Designing a minibinder against an SMI1/KNR4 family protein

A binder for this site had to cover nonpolar side chains on the target's strands while also accommodating loops rich in carboxylates, amides, hydroxyls and exposed backbone. Burying nonpolar surface is generally favorable, but polar groups that lose their water need new partners. The target was an SMI1/KNR4 family protein from Flavobacteriales, and the binder was an 83-residue miniprotein. All structures and binding outcomes described here were predicted computationally, and none was measured.

Target sequence: MSWDVAILKEKFDLNDQDYLPSPLGNRSEIVKELCALLPGLDFSDPSWGRYEGNGFSIEFSTGDDESVNTIMLHVRGGGDPMPVITLILLEQKWEAMDCSTGEFMDCKNMDDTSWVEFQKFRDKIIDRG

Starting binder sequence: GLVKIVAEEVTERDLRIAEEMEKVIEKLGSKAPFEELRRELERVIDSFRVPGIVVKAYRDENGNIKKVIVFLPKINVKYIFEL

Predicted structure:
């Protein structure tokens, strides 16, 4: 179970019934840029990046195609993943949708409320036996 | 209910996903708690191995779900269910 964030090219209104976002771009260029931005990010498989932070991990799902529609971030553990996500959004000029709420994150005022609520929900549901 | 599929090109998989999600929505009913609806729709998406799901539900003044939007960012497909 992970806290999921969709990295998208642009903000959009989910209620705009005819709208879909543009693709992010070319996979090999995206992988190159992210690896330069995040030391230790492991894209040995260009479809799956793995980043280990302090108390958390982030998997980057780019997919099998050269045209990347979105990058799915799968965040696990605890700690504070927000600085990593903020860095990505600011440097790449991308947008992030919180998959649990369907709301775009504000990279100029990142708040961790959804991540904290996810951890509480996960801890209650998993029955940490 | 009615489903609208928003995609660059609608595939057979997109149609099958829509069918399975419609079954979930009908089974749970209009009073379903959001967390239960989201969890069950996520289980459908996981069975198709589509990573990531965004769910929004819209309720009327009586708390009955009137619309469910499902967005699958990875494959860039959106489903709109009117109840």
């Amino acid at each position: 179970m992970s806290w999921d964030v969709a990295i998208l090219k642009e903000k959009f209104d989910l209620n705009d019934q005819d709208y879909l976002p543009s693709p992010l771009g070319n996979r090999s260029e995206i992988v190159k840029e992210l690896c330069a931005l995040l030391p230790g990010l492991d894209f040995s498989d260009p479809s799956w990046g793995r980043y280990e932070g302090n108390g958390f991990s982030i998997e980057f799902s780019t997919g099998d195609d050269e045209s990347v529609n979105t990058i799915m971030l799968h965040v696990r553990g605890g700690g504070d993943p927000m600085p990593v996500i903020t860095l990505i959004l600011l440097e790449q000029k991308w947008e992030a949708m919180d998959c649990s709420t369907g709301e775009f994150m504000d990279c100029k005022n990142m708040d961790d409320t959804s991540w904290v609520e996810f951890q509480k929900f996960r801890d209650k549901i998993i029955d940490r036996g | 209910g009615l489903v609208k599929i928003v995609a660059e090109e609608v595939t057979e998989r997109d149609l099958r996903i829509a069918e399975e999600m419609e079954k979930v929505i009908e089974k749970l009913g209009s009073k379903a708690p959001f967390e239960e609806l989201r969890r069950e729709l996520e289980r459908v998406i996981d069975s198709f191995r589509v990573p990531g799901i965004v769910v929004k539900a819209y309720r009327d003044e009586n708390g009955n779900i009137k619309k469910v939007i499902v967005f699958l960012p990875k494959i860039n497909v959106k489903y709109i269910f009117e109840l």

In the starting model, binder residues V54, F71 and P73 met the target's nonpolar side chains, including A6, F12, L14, M72 and M97. The binder's Y58, K67 and K78 formed hydrogen bonds with the target loop running from L14 to Y19, while its K4 and K56 paired with target carboxylates. Each candidate carried one mutation and was compared with the parent sequence, meaning the best design up to that point.

The first candidate, K74->M, was predicted to boost binding. In this binder loop, lysine had rested against target S61 and hydrogen-bonded to the backbone of S61 and T62. Methionine gave up those bonds, lay against target S61, T62, T70 and M72, and made a backbone hydrogen bond to N69. A flexible, uncharged side chain probably suited this patch because it could cover more surface without burying a charge. M74 became part of the parent sequence.

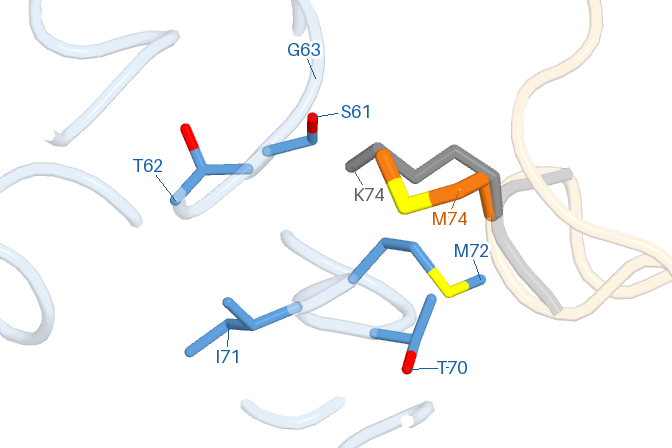
K74->M near target S61, T62, T70 and M72, with the old side chain in gray, the new one in orange and target residues in blue. In every panel, a dashed line is a polar contact in that particular model; some don't hold up in repeat predictions, and the text doesn't count them.

With V54->Y, in the binder's second strand, predicted affinity decreased sharply. Valine had sat against target M97 and C99. Tyrosine reached L14, M97, T101 and G102 and hydrogen-bonded to the T101 backbone, and binder F71 gained contact with M97. However, binder R38 lost its bond to the target's C99 backbone, and binder K56 came away from L14 and G102. The ring may have been too large to fit without disturbing its neighbors. Valine was retained.

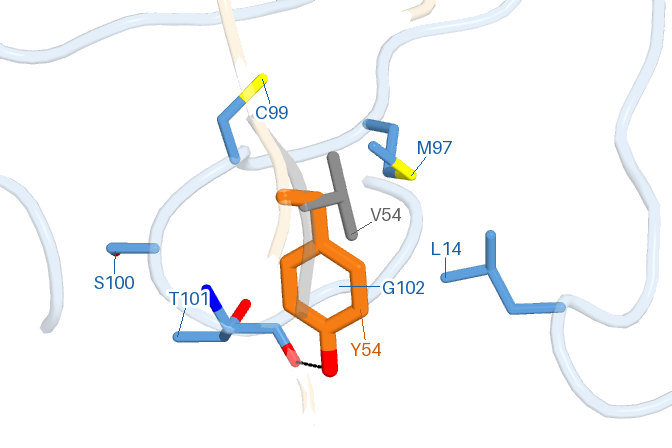
V54->Y with target L14, M97, C99, T101 and G102.

The loop mutation P51->D had a positive predicted effect. Proline had only grazed target M72 and H74, whereas aspartate lay against M72 and formed hydrogen bonds with S61 and H74. A carboxylate can accept bonds from both a hydroxyl and an imidazole, which plausibly explained the gain. D51 joined M74 in the parent sequence.

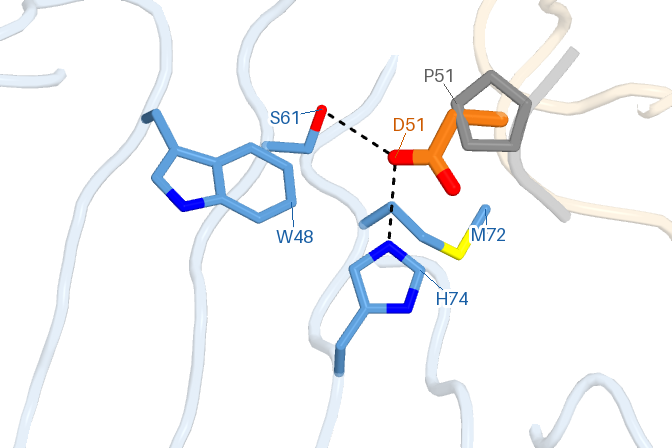
P51->D beside target W48, S61, M72 and H74.

R39->Y, in the binder's second helix, left predicted affinity essentially unchanged. Neither arginine nor tyrosine engaged the target consistently, so exchanging a charge for a ring apparently had little to act on. The mutation was not kept.

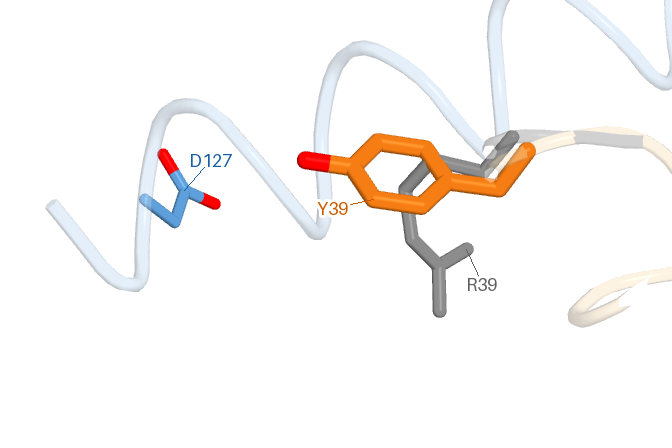
R39->Y shown with target D127.

The candidate carrying D51->Y scored below the parent sequence. Aspartate's hydrogen bonds to target S61 and H74 disappeared, and tyrosine merely brushed S61 and M72. Tyrosine can form hydrogen bonds too, but its hydroxyl lies at the end of a long, rigid group and was probably poorly placed for these partners. Aspartate stayed.

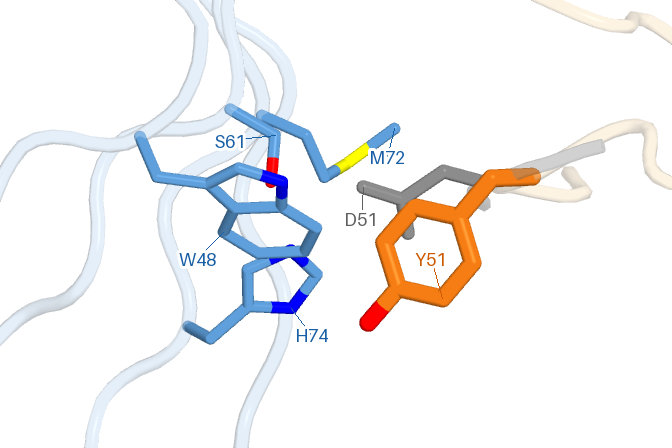
D51->Y with target W48, S61, M72 and H74.

F71->V, in the third strand, was predicted to diminish binding greatly. Phenylalanine had spanned a nonpolar cluster formed by target L8, F12, L14 and P21, of which valine reached only L14. Valine is hydrophobic and well suited to strands, so the likely problem was its size, which left much of the cluster uncovered. The parent sequence kept F71.

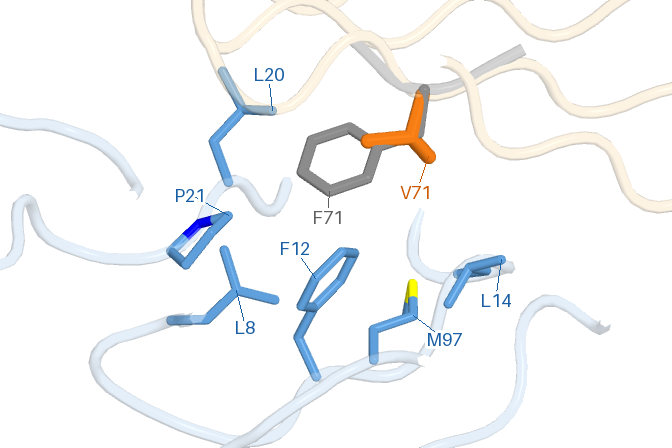
F71->V among target L8, F12, L14 and P21.

Reversing a charge in the second strand with K56->E had a roughly neutral predicted effect. Lysine had formed a salt bridge with target E103 and touched L14 and G102, while glutamate kept only the L14 contact. The bridge seemed to contribute little, as is common when water competes for both charges. The mutation was not carried forward.

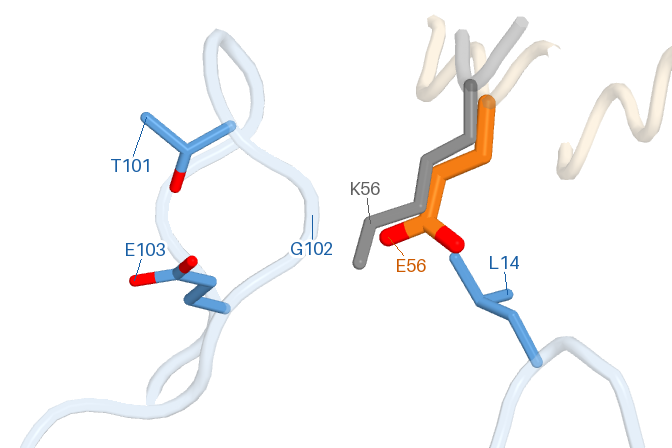
K56->E near target L14, G102 and E103.

V54->Y was tried again, now with D51 in the parent sequence, and scored far below it. Tyrosine once more exchanged valine's contacts with target M97 and C99 for L14, M97, T101 and G102, including a bond to the T101 backbone. This time binder K56 lost target G102 and E103, and binder K67 lost its bond to N15. Because the losses elsewhere differed between the attempts, poor accommodation of the ring seemed a likelier cause than any one broken bond. V54 remained.

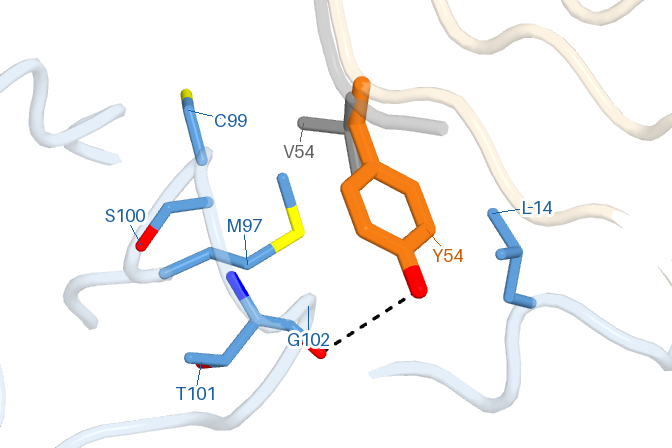
V54->Y alongside target L14, M97, C99, T101 and G102.

Predicted affinity held steady with R43->G. This position in the second helix had no persistent contact with the target before or after the mutation. Glycine tends to destabilize helices, but no such cost was evident in the binding prediction. Arginine was left in place.

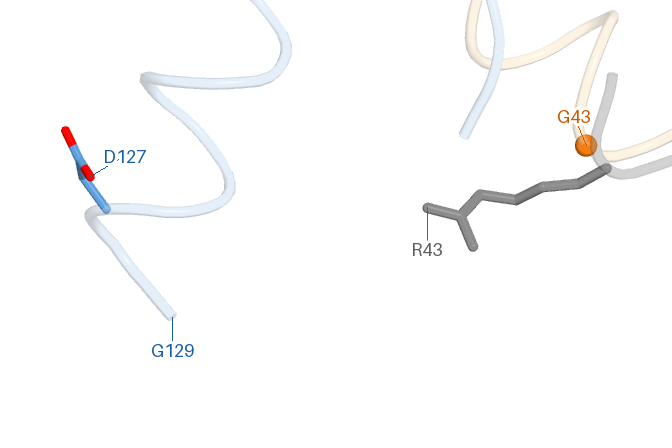
R43->G shown with target D127 and G129.

K67->L, in the third strand, scored about level with the parent sequence. Leucine could not reproduce lysine's hydrogen bond to target N15 and made only glancing contact with Q17. That bond therefore appeared dispensable, perhaps because binder Y58 also offered N15 a partner. Leucine was not adopted.

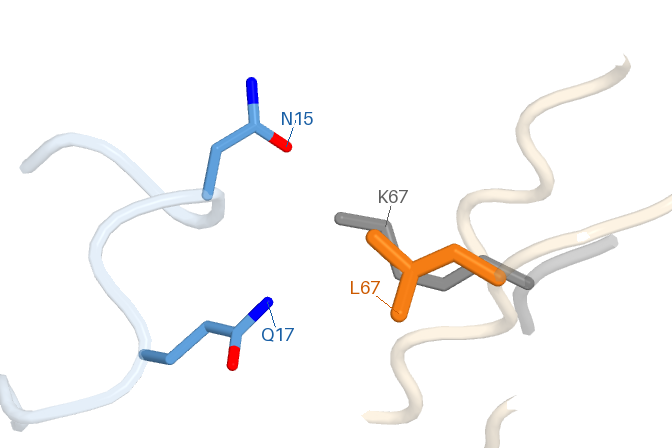
K67->L beside target N15 and Q17.

For V54->W, the predicted effect was strongly negative. In place of valine's compact contact with target M97 and C99, tryptophan spread across F12, L14, M97, G102 and F104 and hydrogen-bonded to the G102 backbone. Meanwhile, binder F71 lost contact with target L8. Like tyrosine, tryptophan touched more of the target but gave up C99, suggesting that large rings here shifted the fit of the surrounding interface. Valine was again retained.

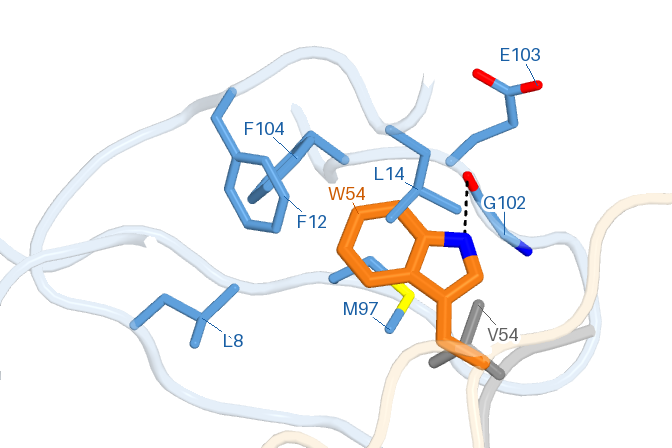
V54->W among target L8, F12, L14, M97, G102 and F104.

K56->N made no appreciable difference to predicted binding. Asparagine stayed against target L14 but lacked lysine's contact with G102 and its salt bridge to E103. Positive, negative and neutral residues had now performed alike here, which argued that charge mattered little at this position. The parent sequence was unchanged.

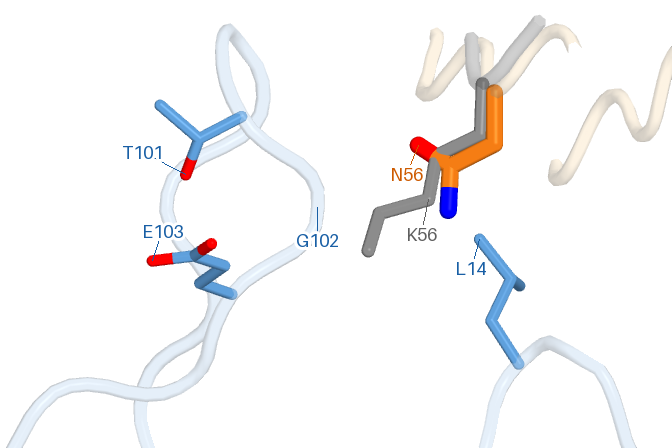
K56->N near target L14, G102 and E103.

Predicted affinity decreased with D51->A. Alanine could not make aspartate's hydrogen bonds to target S61 and H74, and it only skimmed M72. Since small alanine, bulky tyrosine and the original proline all fell short of aspartate, its advantage most likely came from well-placed polar bonds rather than from size alone. D51 was kept.

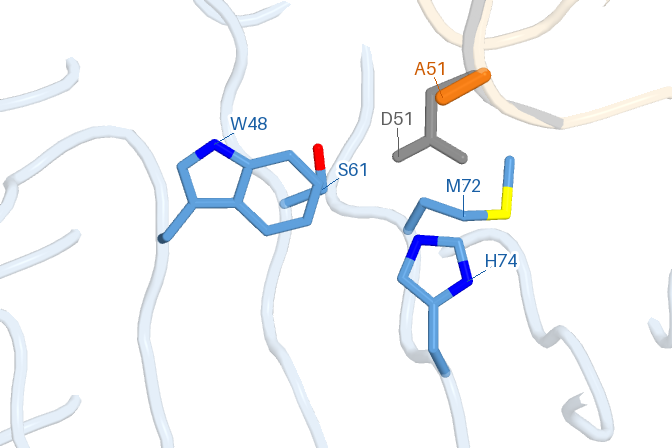
D51->A with target W48, S61, M72 and H74.

N76->Y, in the fourth strand, scored on a par with the parent sequence. Tyrosine preserved asparagine's contacts with target L20 and N69 and its hydrogen bond to the P21 backbone, and it also reached L8. Elsewhere, binder D51 lost its bond to target S61, F71 its contact with P21, and M74 its backbone bond to N69. The gain and losses may have offset one another, and the mutation was set aside.

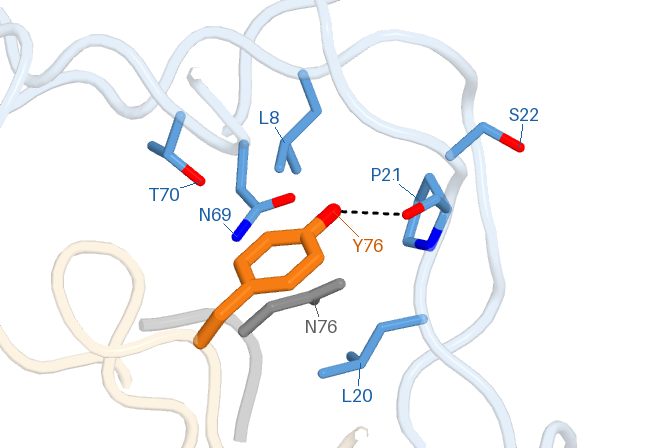
N76->Y among target L8, L20, P21 and N69.

The predicted effect of I75->N was negligible. Although this loop residue sat next to binder M74, both isoleucine and asparagine had only marginal contact with target N69. The switch from nonpolar to polar probably fell too far outside the packed interface to matter. Isoleucine stayed.

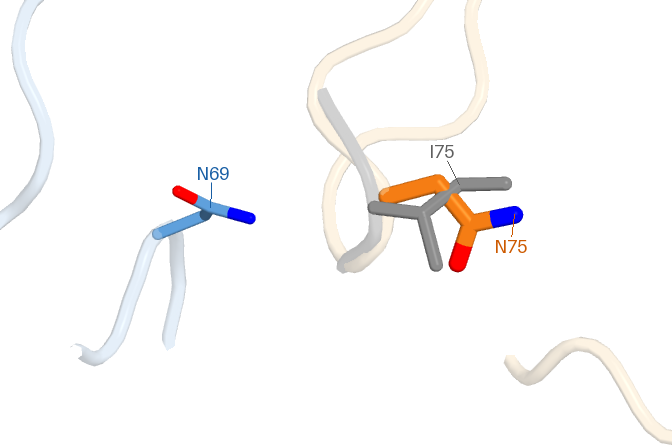
I75->N beside target N69.

With K4->L, in the first strand, predicted affinity was much as before. A salt bridge to target D18 gave way to contact between leucine and Q17, and binder K78 gained packing against target L14. Either the new contacts compensated for the bridge or it had contributed little to begin with. The parent sequence retained K4.

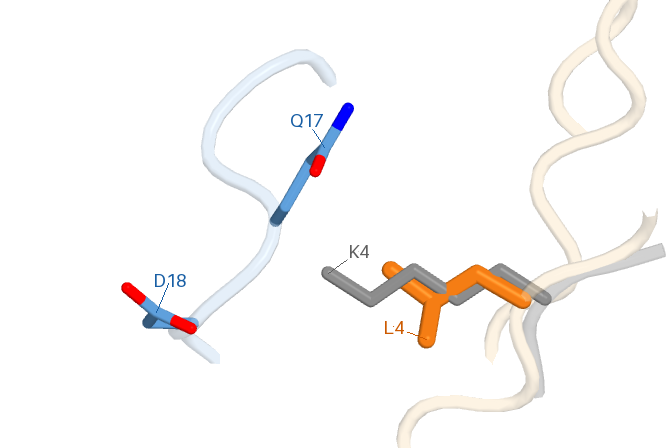
K4->L with target Q17 and D18.

I80->S was predicted neither to boost nor to diminish binding noticeably. Isoleucine in the fourth strand had leaned on target Q17, whereas serine found no lasting partner. Covering this polar loop residue was apparently worth much less than covering the nonpolar cluster beneath binder F71. Serine was not carried forward.

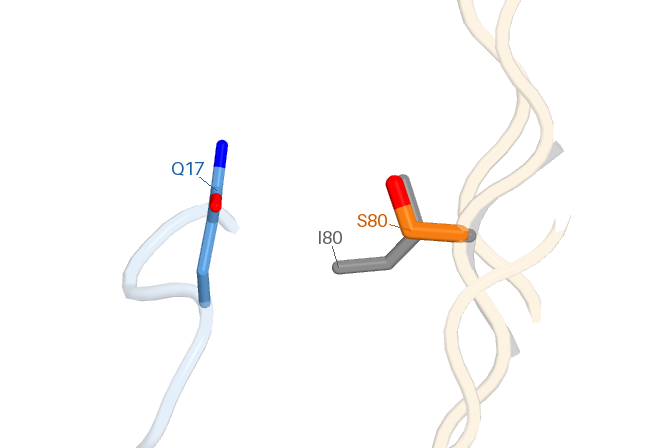
I80->S beside target Q17.

The candidate with F71->Y scored close to the parent sequence. Tyrosine maintained phenylalanine's contacts with target F12, L14 and P21, though not with L8. Set against the valine result, this suggested that a broad ring spanning most of the cluster was the important feature and that an added hydroxyl could be accommodated. Phenylalanine was kept.

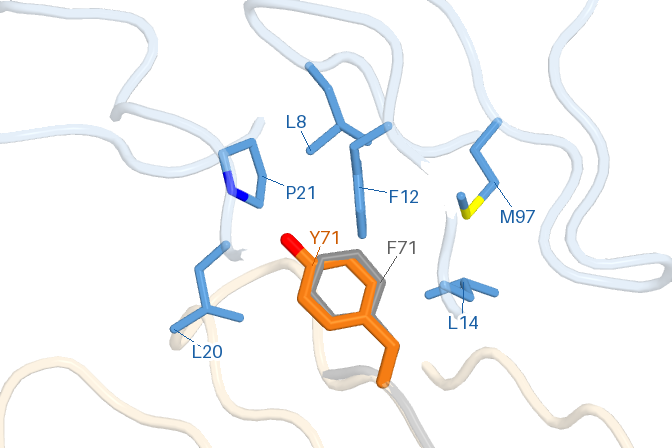
F71->Y among target L8, F12, L14 and P21.

I69->M, in the third strand, produced no clear change in predicted affinity. Isoleucine had touched target N15 in the parent sequence, and methionine reached both L14 and N15, while binder K67 lost its hydrogen bond to N15. The position seemed to accept either nonpolar shape, and the mutation was not adopted.

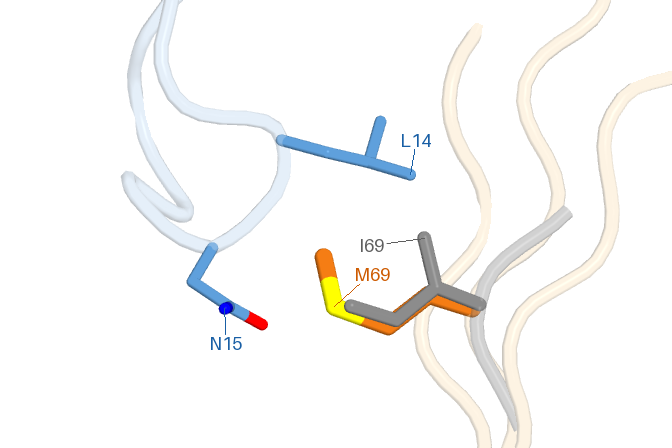
I69->M near target L14 and N15.

The best design overall was P51->D/K74->M. It scored far above the starting sequence, and its interface was predicted with confidence.

Final binder sequence: GLVKIVAEEVTERDLRIAEEMEKVIEKLGSKAPFEELRRELERVIDSFRVDGIVVKAYRDENGNIKKVIVFLPMINVKYIFEL

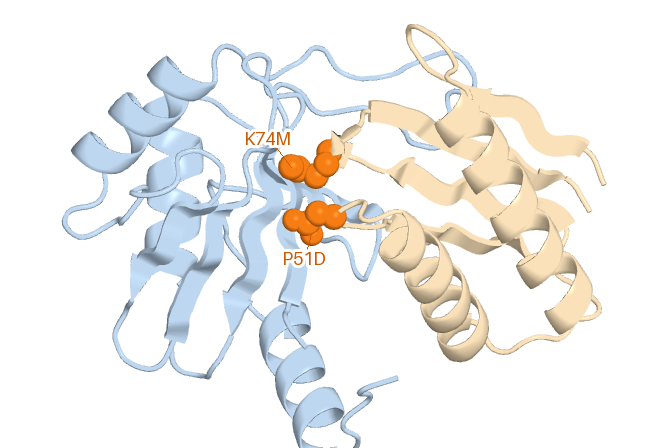
The final complex, with the target in pale blue, the binder in pale orange and the side chains introduced by P51->D/K74->M as orange spheres.

Against this target, the predictions favored an interface carried by binder positions 51, 54, 71 and 74, each with its own chemistry. Position 71 called for an aromatic ring, phenylalanine or tyrosine, over target F12, L14 and P21. Position 54 did best with compact valine against target M97 and C99. At position 74, flexible, nonpolar methionine was preferred to lysine beside target S61, T62, T70 and M72, and at position 51 the preference was for aspartate, a short hydrogen-bond acceptor facing target S61 and H74. Binder V6, R38, Y58, P73 and K78 also contacted the target in the final model, but they were never mutated, so their importance remained untested.

The predictions argued against large aromatic residues at position 54, shrinking the ring at 71 to a small side chain, and removing the carboxylate at 51. They were largely indifferent to the mutations tried at binder positions 4, 39, 43, 56, 67, 69, 75, 76 and 80, even when a salt bridge was lost. Extra contacts alone did not reliably raise predicted affinity, and the favored side chains were those whose size and polarity matched the patch of target directly opposite.